A binder for this site on the Arm DNA-binding domain-containing protein from Parabacteroides faces two kinds of chemistry at once. One helical stretch of the target is polar and rich in lysine and arginine, while its neighbor exposes aliphatic and aromatic side chains. Covering both means shielding nonpolar surface from water while leaving charged groups either solvated or paired.

Target sequence: MEEKKSTFTVLFYLKKNAPKKDGTVPIMIRITVDGADKTRSAKLSVDPARWDKVKMRVKGKDSYAQQINNVLDQWMRNIGAKYDKIFHREGYVSAEKVDNAVMGVDIAKNTLLKLFKEHNEEFEKKVGK

Starting design, a 68-residue minibinder with three helices: SEMARLAAKFDLVDSNDLADQIEGLKAMIRLNKLFTKQFGYEKDKKLKQLGRDIKDELEDVEKMYRNQ

A model of the two together, with the target as the first chain:
Amino acid sequence: MEEKKSTFTVLFYLKKNAPKKDGTVPIMIRITVDGADKTRSAKLSVDPARWDKVKMRVKGKDSYAQQINNVLDQWMRNIGAKYDKIFHREGYVSAEKVDNAVMGVDIAKNTLLKLFKEHNEEFEKKVGK
Amino acid sequence: SEMARLAAKFDLVDSNDLADQIEGLKAMIRLNKLFTKQFGYEKDKKLKQLGRDIKDELEDVEKMYRNQ
Repeated sequence: MEEKKSTFTVLFYLKKNAPKKDGTVPIMIRITVDGADKTRSAKLSVDPARWDKVKMRVKGKDSYAQQINNVLDQWMRNIGAKYDKIFHREGYVSAEKVDNAVMGVDIAKNTLLKLFKEHNEEFEKKVGK
Repeated sequence: SEMARLAAKFDLVDSNDLADQIEGLKAMIRLNKLFTKQFGYEKDKKLKQLGRDIKDELEDVEKMYRNQ
């Protein structure tokens, strides 16, 4: 089966070799397209005892589980939407393209905040000095 | 100032509430427009592409919000 259709998977897993001081472990995201992957932080940490690795979710129905699992659901929806949009627009997808699209909002946020802070600092120099 | 009020809303994009995310994304679009239209960044191709990325995300989040 050398001629394969695009494959697309998203996994959430724990970075068990990097526990935090409070004993929680970072959740990572692996985006795989056609056997190539990109990984990144979900910006969440969990008690590893509470993690269901088969379901890739926090066990239970308490507010701790609901909050984290809702964020993971949002990650899944966002990544899936980016994959579909890229495929529709370009006719092919790579893990790098999906990852860049998912993180584009974060990049834009940081860029705009940097510009705002630089602009505000110049204003404060003129007023506050 | 309008810029400070817009920037203060950026953390909303990290909220679990889709309505909050929409509000934050709209604030980002408006601040991006202020820079690209009023502060001399109208030819900054990277900043304009970031504006497109924000608008694409807003469309996706609005669709998800309507389907709840």

All structures here are computed, and every statement about binding is a prediction from a modeled interface rather than a measurement. Each round edits the binder that is best so far, called the baseline, and is judged against it.

## Round 1: N16L/L50Y

In the N16L/L50Y variant, predicted recognition of the target is intact. In the binder's first loop, leucine trades the hydrogen bond between N16's backbone and target Q74 for contact with target V71. On helix 3, Y50 meets target I107, A108 and T111 as leucine does, while binder L25 loses target V105. The larger ring finds no new partner, and the starting design remains the baseline.

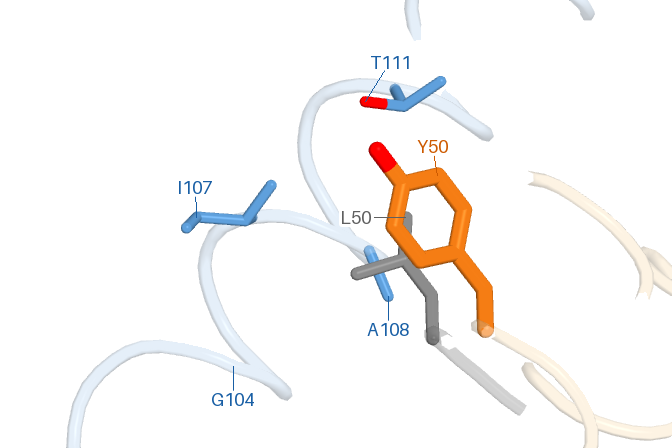
L50Y beside target I107, A108 and T111, with the old side chain in gray, the new one in orange and target residues in blue. The close-ups each come from a single predicted structure, whose polar contacts are dashed; the text counts only contacts that most of the models share.

## Round 2: F35Y

F35Y is predicted to reduce affinity relative to the baseline. F35, on binder helix 2, rests against target L115 and F116. Tyrosine keeps these neighbors, reaches target H119 and hydrogen-bonds to the backbone of L115 and F116. The added contacts do not explain the decline, although taking the hydroxyl out of water may cost more than they repay. The edit is dropped.

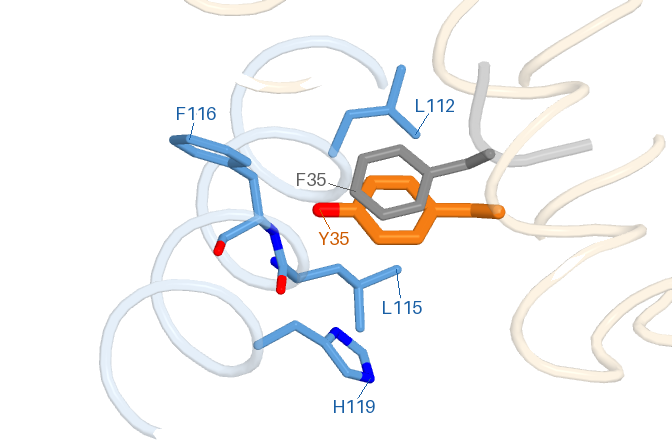
F35Y with target L112, L115, F116 and H119.

## Round 3: N16Q

For N16Q, computed affinity is similar to that of the baseline. The binder loop loses its backbone hydrogen bond to target Q74, and the longer amide finds no lasting partner. That bond therefore seems to contribute little, and N16 stays.

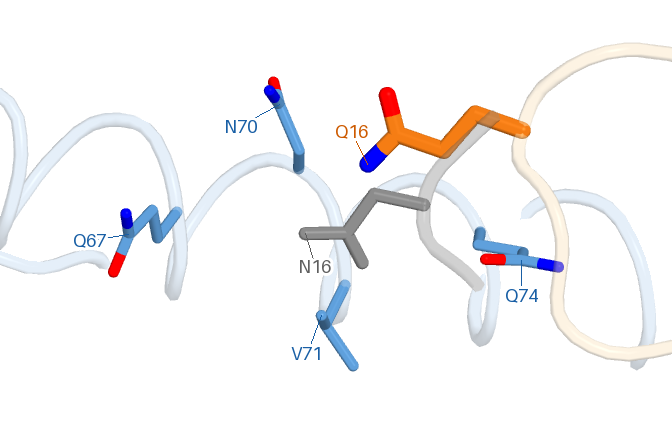
N16Q near target N70, V71 and Q74.

## Round 4: E57Q

The binder is altered by E57Q, and its predicted grip on the target tightens greatly. On helix 3, E57 forms a salt bridge with target K82 while lying against target V105. Glutamine keeps the V105 contact and hydrogen-bonds to target N78 and K82. A neutral amide plausibly suits this boundary between polar and nonpolar surface, because it has the same reach as a carboxylate but is cheaper to bury. E57Q enters the baseline.

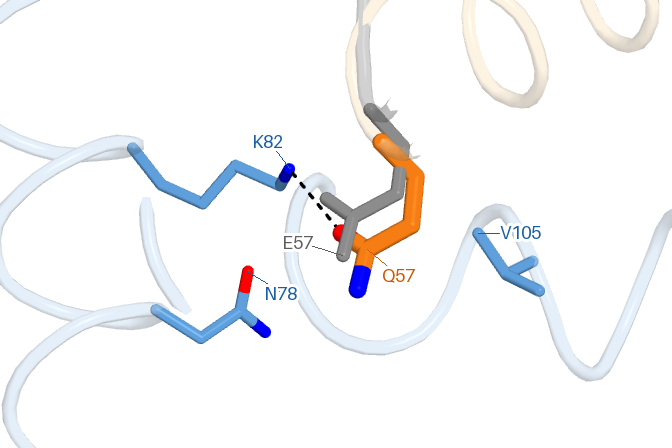
E57Q among target N78, K82 and V105.

## Round 5: A4H/N16K/Q21L

Under A4H/N16K/Q21L, predicted binding is far worse. In the baseline, binder A4 on helix 1 touches target F116, N16 contacts target V71 and Q74, and Q21 on helix 2 hydrogen-bonds to Q74. The variant cannot be placed reliably, so its contacts are unknown. Crowding at position 4, new charge at 16 or loss of the amide at 21 could each contribute. None is kept.

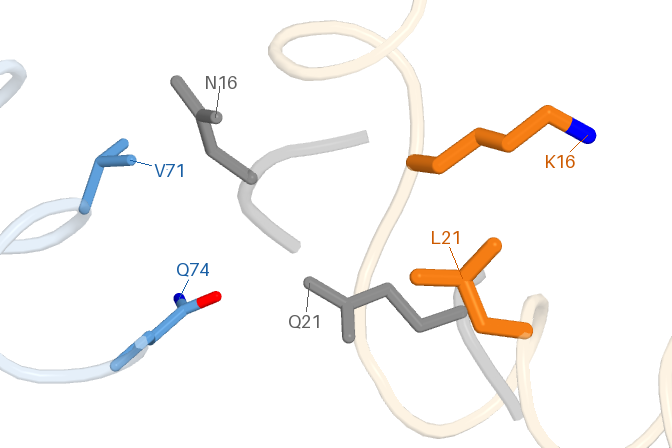
N16K and Q21L near target V71 and Q74, with the variant overlaid on the earlier design's pose.

## Round 6: L31F/N32Y

In the L31F/N32Y variant, the modeled interaction is strengthened. On binder helix 2, L31 only grazes target L112 and F116, whereas phenylalanine settles against both. Y32 retains the asparagine's contact with L112. Elsewhere, binder D11 gains a salt bridge to target K109, and binder Y41 exchanges contact with target L115 for a hydrogen bond to H119. Fuller coverage of the nonpolar patch is a likely cause, though neither edit is isolated. Both are carried forward.

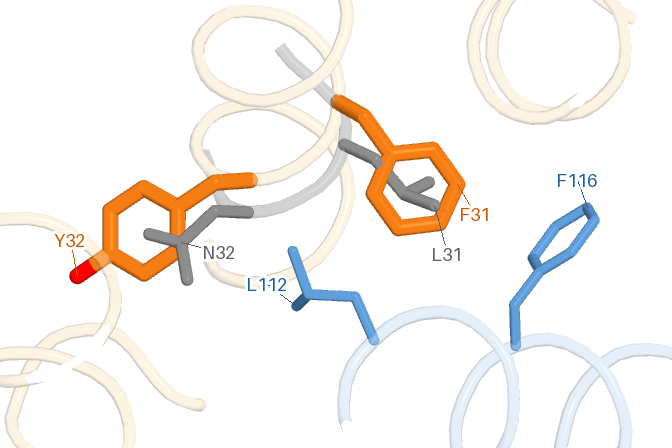
L31F and N32Y with target L112 and F116.

## Round 7: N16P/K63R

With N16P/K63R, computed recognition of the target is essentially unchanged. Proline preserves the binder loop's backbone hydrogen bond to target Q74 but gives up contact with V71. Position 63 on binder helix 3 has no stable target partner as either lysine or arginine. The baseline stands.

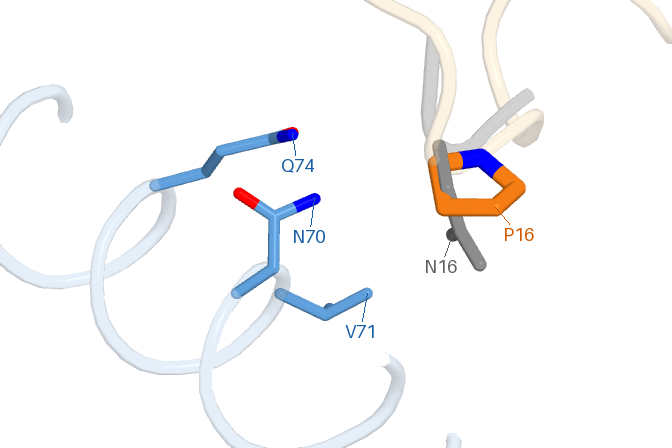
N16P beside target N70, V71 and Q74.

## Round 8: D53A

D53A is predicted to preserve affinity for the target. At this helix 3 position, aspartate and alanine both sit against target G104. A methyl group appears sufficient opposite the glycine, suggesting that the carboxylate is dispensable. With no clear gain, the edit is not adopted in this round.

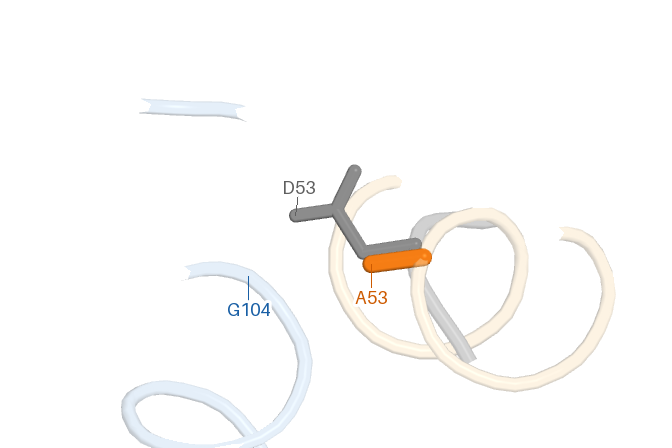
D53A opposite target G104.

## Round 9: D56Y

For D56Y, expected affinity is far lower than the baseline's. D56 on binder helix 3 forms a salt bridge with target R89, lies against target K85 and hydrogen-bonds to that lysine through its backbone. Tyrosine merely brushes target K82. Binder Q57, E59 and D60 also lose their respective links to target K82, K85 and A81, so the aspartate may support a wider polar network. D56 is retained.

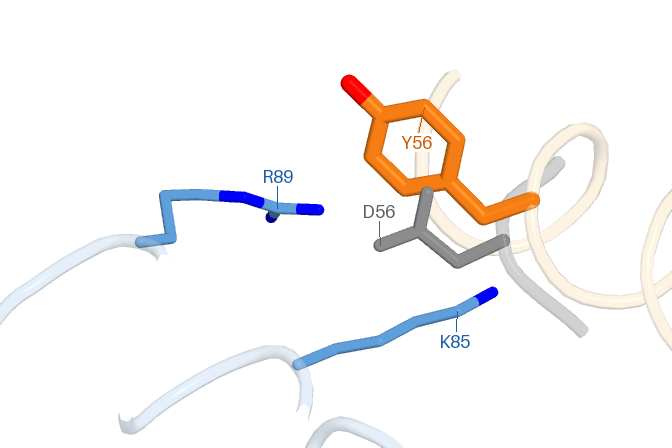
D56Y with target K85 and R89.

## Round 10: D11N/Q57S/E59K

The binder receives D11N/Q57S/E59K, and its modeled grip loosens sharply. N11 replaces the salt bridge to target K109 with a hydrogen bond. S57 scarcely reaches target K82 and V105, both of which glutamine engages, and K59 abandons the glutamate's salt bridge to target K85. Binder L18, Y32 and D53 lose contacts too. Shorter reach and poorer charge matching may both matter, and the set is discarded.

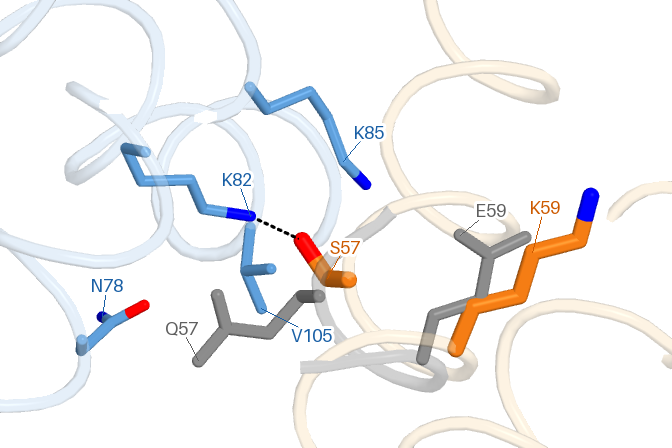
Q57S and E59K near target N78, K82, K85 and V105.

## Round 11: F31L/D53L/E59D

Under F31L/D53L/E59D, computed binding is much worse. Leucine at binder position 31 gives up the ring's contacts with target L112 and F116, while L53 still meets target G104. D59 keeps the negative charge but, being shorter than glutamate, hardly reaches target K85. The salt bridge from binder D56 to target R89 also disappears. With losses in both regions, no single edit can be blamed, and the baseline holds.

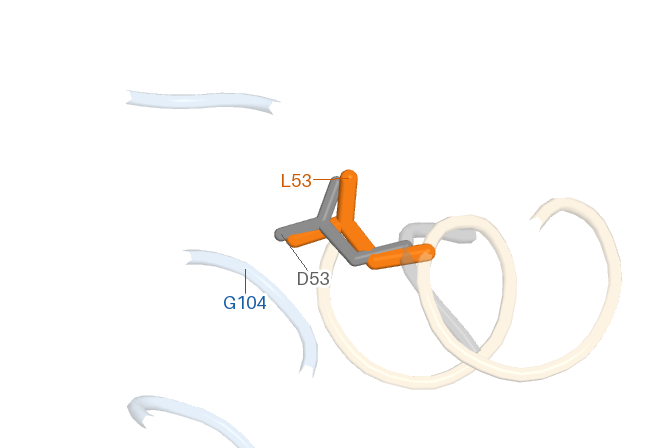
D53L beside target G104.

## Round 12: D14S/M28F/F39A

In the D14S/M28F/F39A variant, the predicted interaction is greatly weakened. Serine removes a possible repulsion between binder D14 and target D106, but also a salt bridge to target K109. F28 adds target L112 to the methionine's partners V105, A108 and K109, and A39 still touches target H119. Binder D11, L25 and Y41 lose their links to target K109, V105 and H119, respectively. The added packing apparently cannot offset these losses, and the edits are dropped.

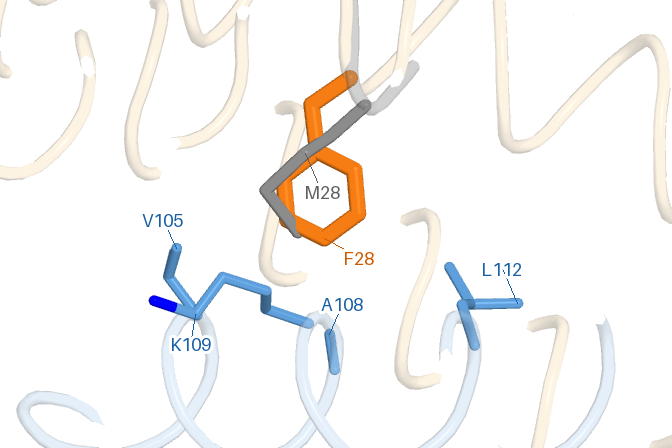
M28F among target V105, A108, K109 and L112.

## Round 13: F35H

In the F35H variant, modeled recognition of the target is intact. Binder F35 now touches target L115, F116 and H119, of which histidine keeps only L115. Nearby contacts shift: binder M28 and L50 gain target L112, while binder Y32 loses it and Y41 loses its hydrogen bond to H119. The changes may roughly balance, and F35 remains.

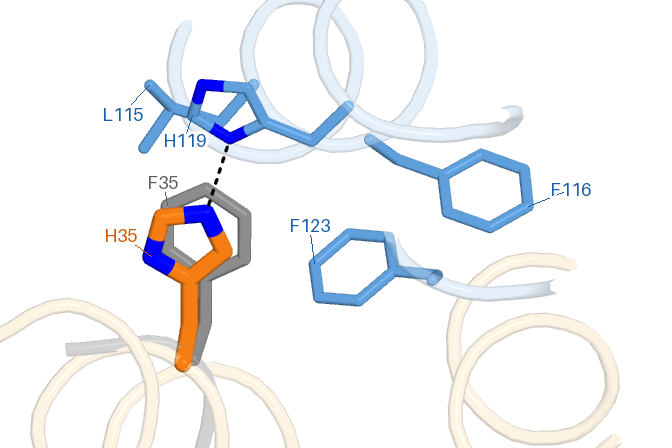
F35H with target L115, F116, H119 and F123.

## Round 14: L50N/D53A/Q57E

L50N/D53A/Q57E is predicted to reduce affinity steeply. Binder N50 keeps target A108 but loses T111, and A53 stays against target G104. E57 touches target V105, forms a salt bridge with K82 and hydrogen-bonds to N78. These contacts alone do not explain so large a fall. Given rounds 4 and 8, the restored charge at 57 is the leading suspect, probably through its burial cost. The baseline is unchanged.

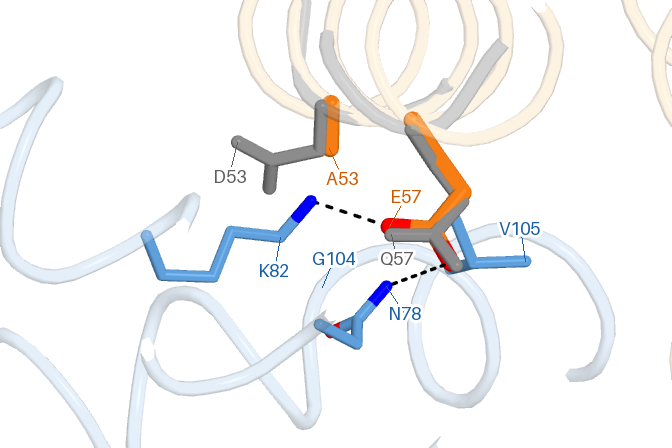
Q57E and D53A with target N78, K82, G104 and V105.

## Round 15: D56W

For D56W, computed affinity is lower than the baseline's. Tryptophan lies against target K85 and R89 but lacks the aspartate's salt bridge and backbone hydrogen bond. Binder Y32 and D60 also lose target L112 and A81, respectively. Together with the tyrosine result, this suggests that aromatic bulk is a poor substitute for charge pairing here. D56 stays.

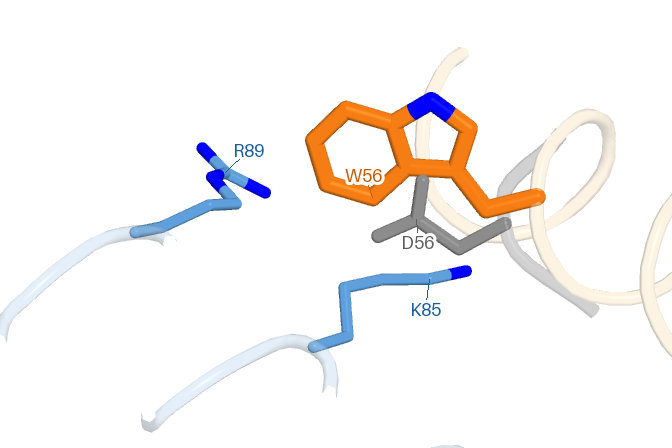
D56W beside target K85 and R89.

## Round 16: N16P/L50N/D53A

The binder is altered by N16P/L50N/D53A, and its predicted grip tightens. P16 keeps the backbone hydrogen bond to target Q74 without touching V71, N50 keeps target A108 without T111, and A53 remains against target G104. Binder M64 gains target N78, while binder R52 approaches the like-charged target R89. The contacts offer no clear explanation. Proline may stiffen the loop, but it brings no gain alongside K63R in round 7, so credit belongs to the combination, which becomes the baseline.

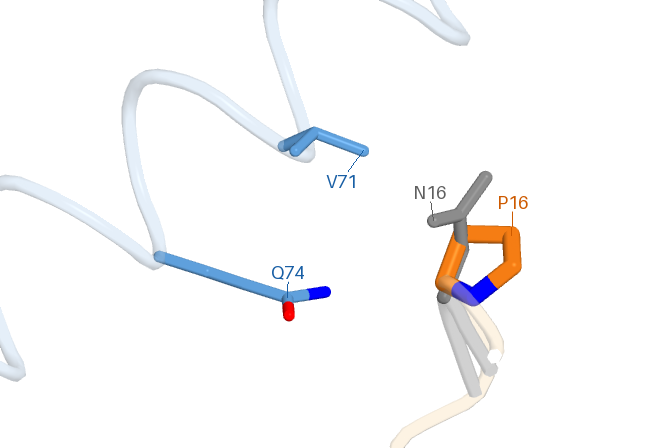
N16P with target V71 and Q74.

## Round 17: A7K/Q21S/F39Y

Under A7K/Q21S/F39Y, expected binding is far worse. In the baseline, binder A7 lightly touches target L113, Q21 hydrogen-bonds to target Q74, and F39 rests against target H119. No dependable arrangement emerges for the variant, so the cause is uncertain. As in round 5, a helix 1 alanine is enlarged while Q21 is replaced, and either change could matter, as could the new hydroxyl at 39. The edits are set aside.

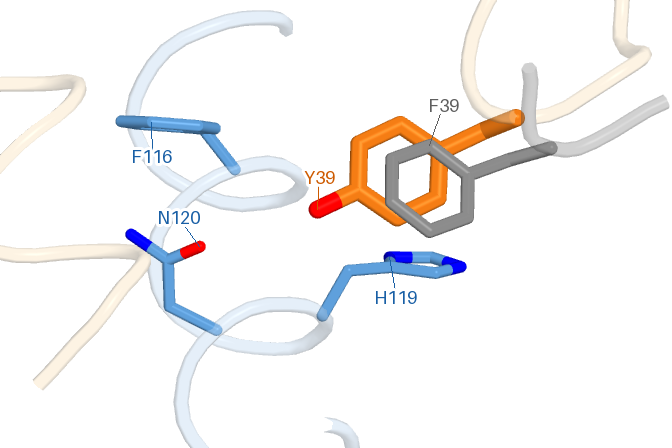
F39Y near target F116, H119 and N120, with the variant superposed on the earlier design's pose.

## Round 18: F35V/Q57E

In the F35V/Q57E variant, the computed interaction is severely weakened. Baseline F35 contacts target L115 and H119, and Q57 engages target K82 and V105, but the variant's placement is too uncertain to assign contacts. Valine may cover the nonpolar patch less well, while glutamate restores a charge disfavored earlier. Neither edit is kept.

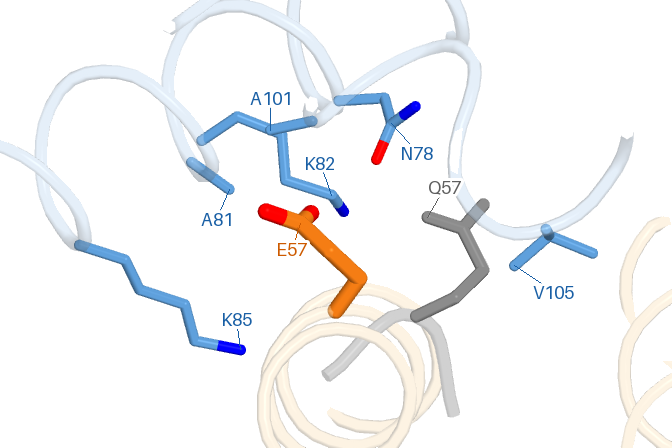
Q57E near target N78, K82, K85 and V105, with the variant overlaid on the earlier design's pose.

## What the predictions favor

The best design overall comes from round 16. It carries N16P/L31F/N32Y/L50N/D53A/E57Q and is predicted to bind far better than the starting design.

Final sequence: SEMARLAAKFDLVDSPDLADQIEGLKAMIRFYKLFTKQFGYEKDKKLKQNGRAIKDQLEDVEKMYRNQ

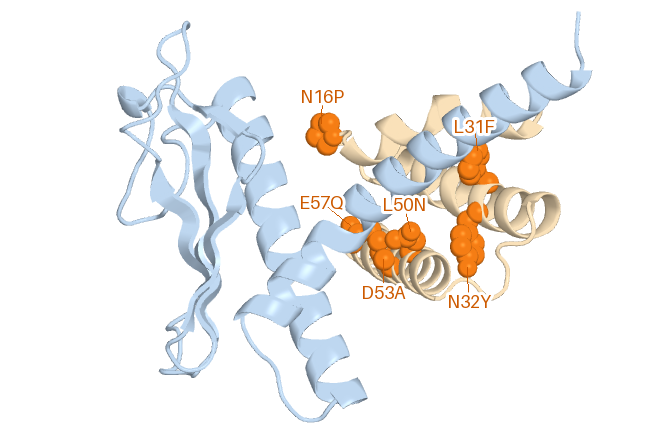
The final complex, with the target in pale blue, the binder in pale orange and side chains that differ from the start as orange spheres.

The clearest preference is for glutamine at binder position 57, a neutral side chain long enough to hydrogen-bond to target K82 while covering V105. Every variant with glutamate there fares far worse than its glutamine-bearing comparator, despite the salt bridge on offer. Acidic side chains appear to suit other parts of the basic surface. The evidence is strongest for binder D56 opposite target K85 and R89. Binder E59 and D60 extend that network, and D11 and D14 pair with target K109, though none of these four is tested alone.

Over the target's stretch from V105 to H119, the predictions favor nonpolar and aromatic coverage, supplied by binder M28, F31, Y32, F35 and F39. Position 35 tolerates histidine, alanine suffices at 53, and positions 16 and 50 accept varied side chains.

The predictions argue against glutamate at binder position 57, tyrosine or tryptophan at 56, and tyrosine at 35. Combined edits suggest, less firmly, avoiding shorter side chains at 57 and 59, larger ones at 4 and 7, and replacement of Q21 opposite target Q74.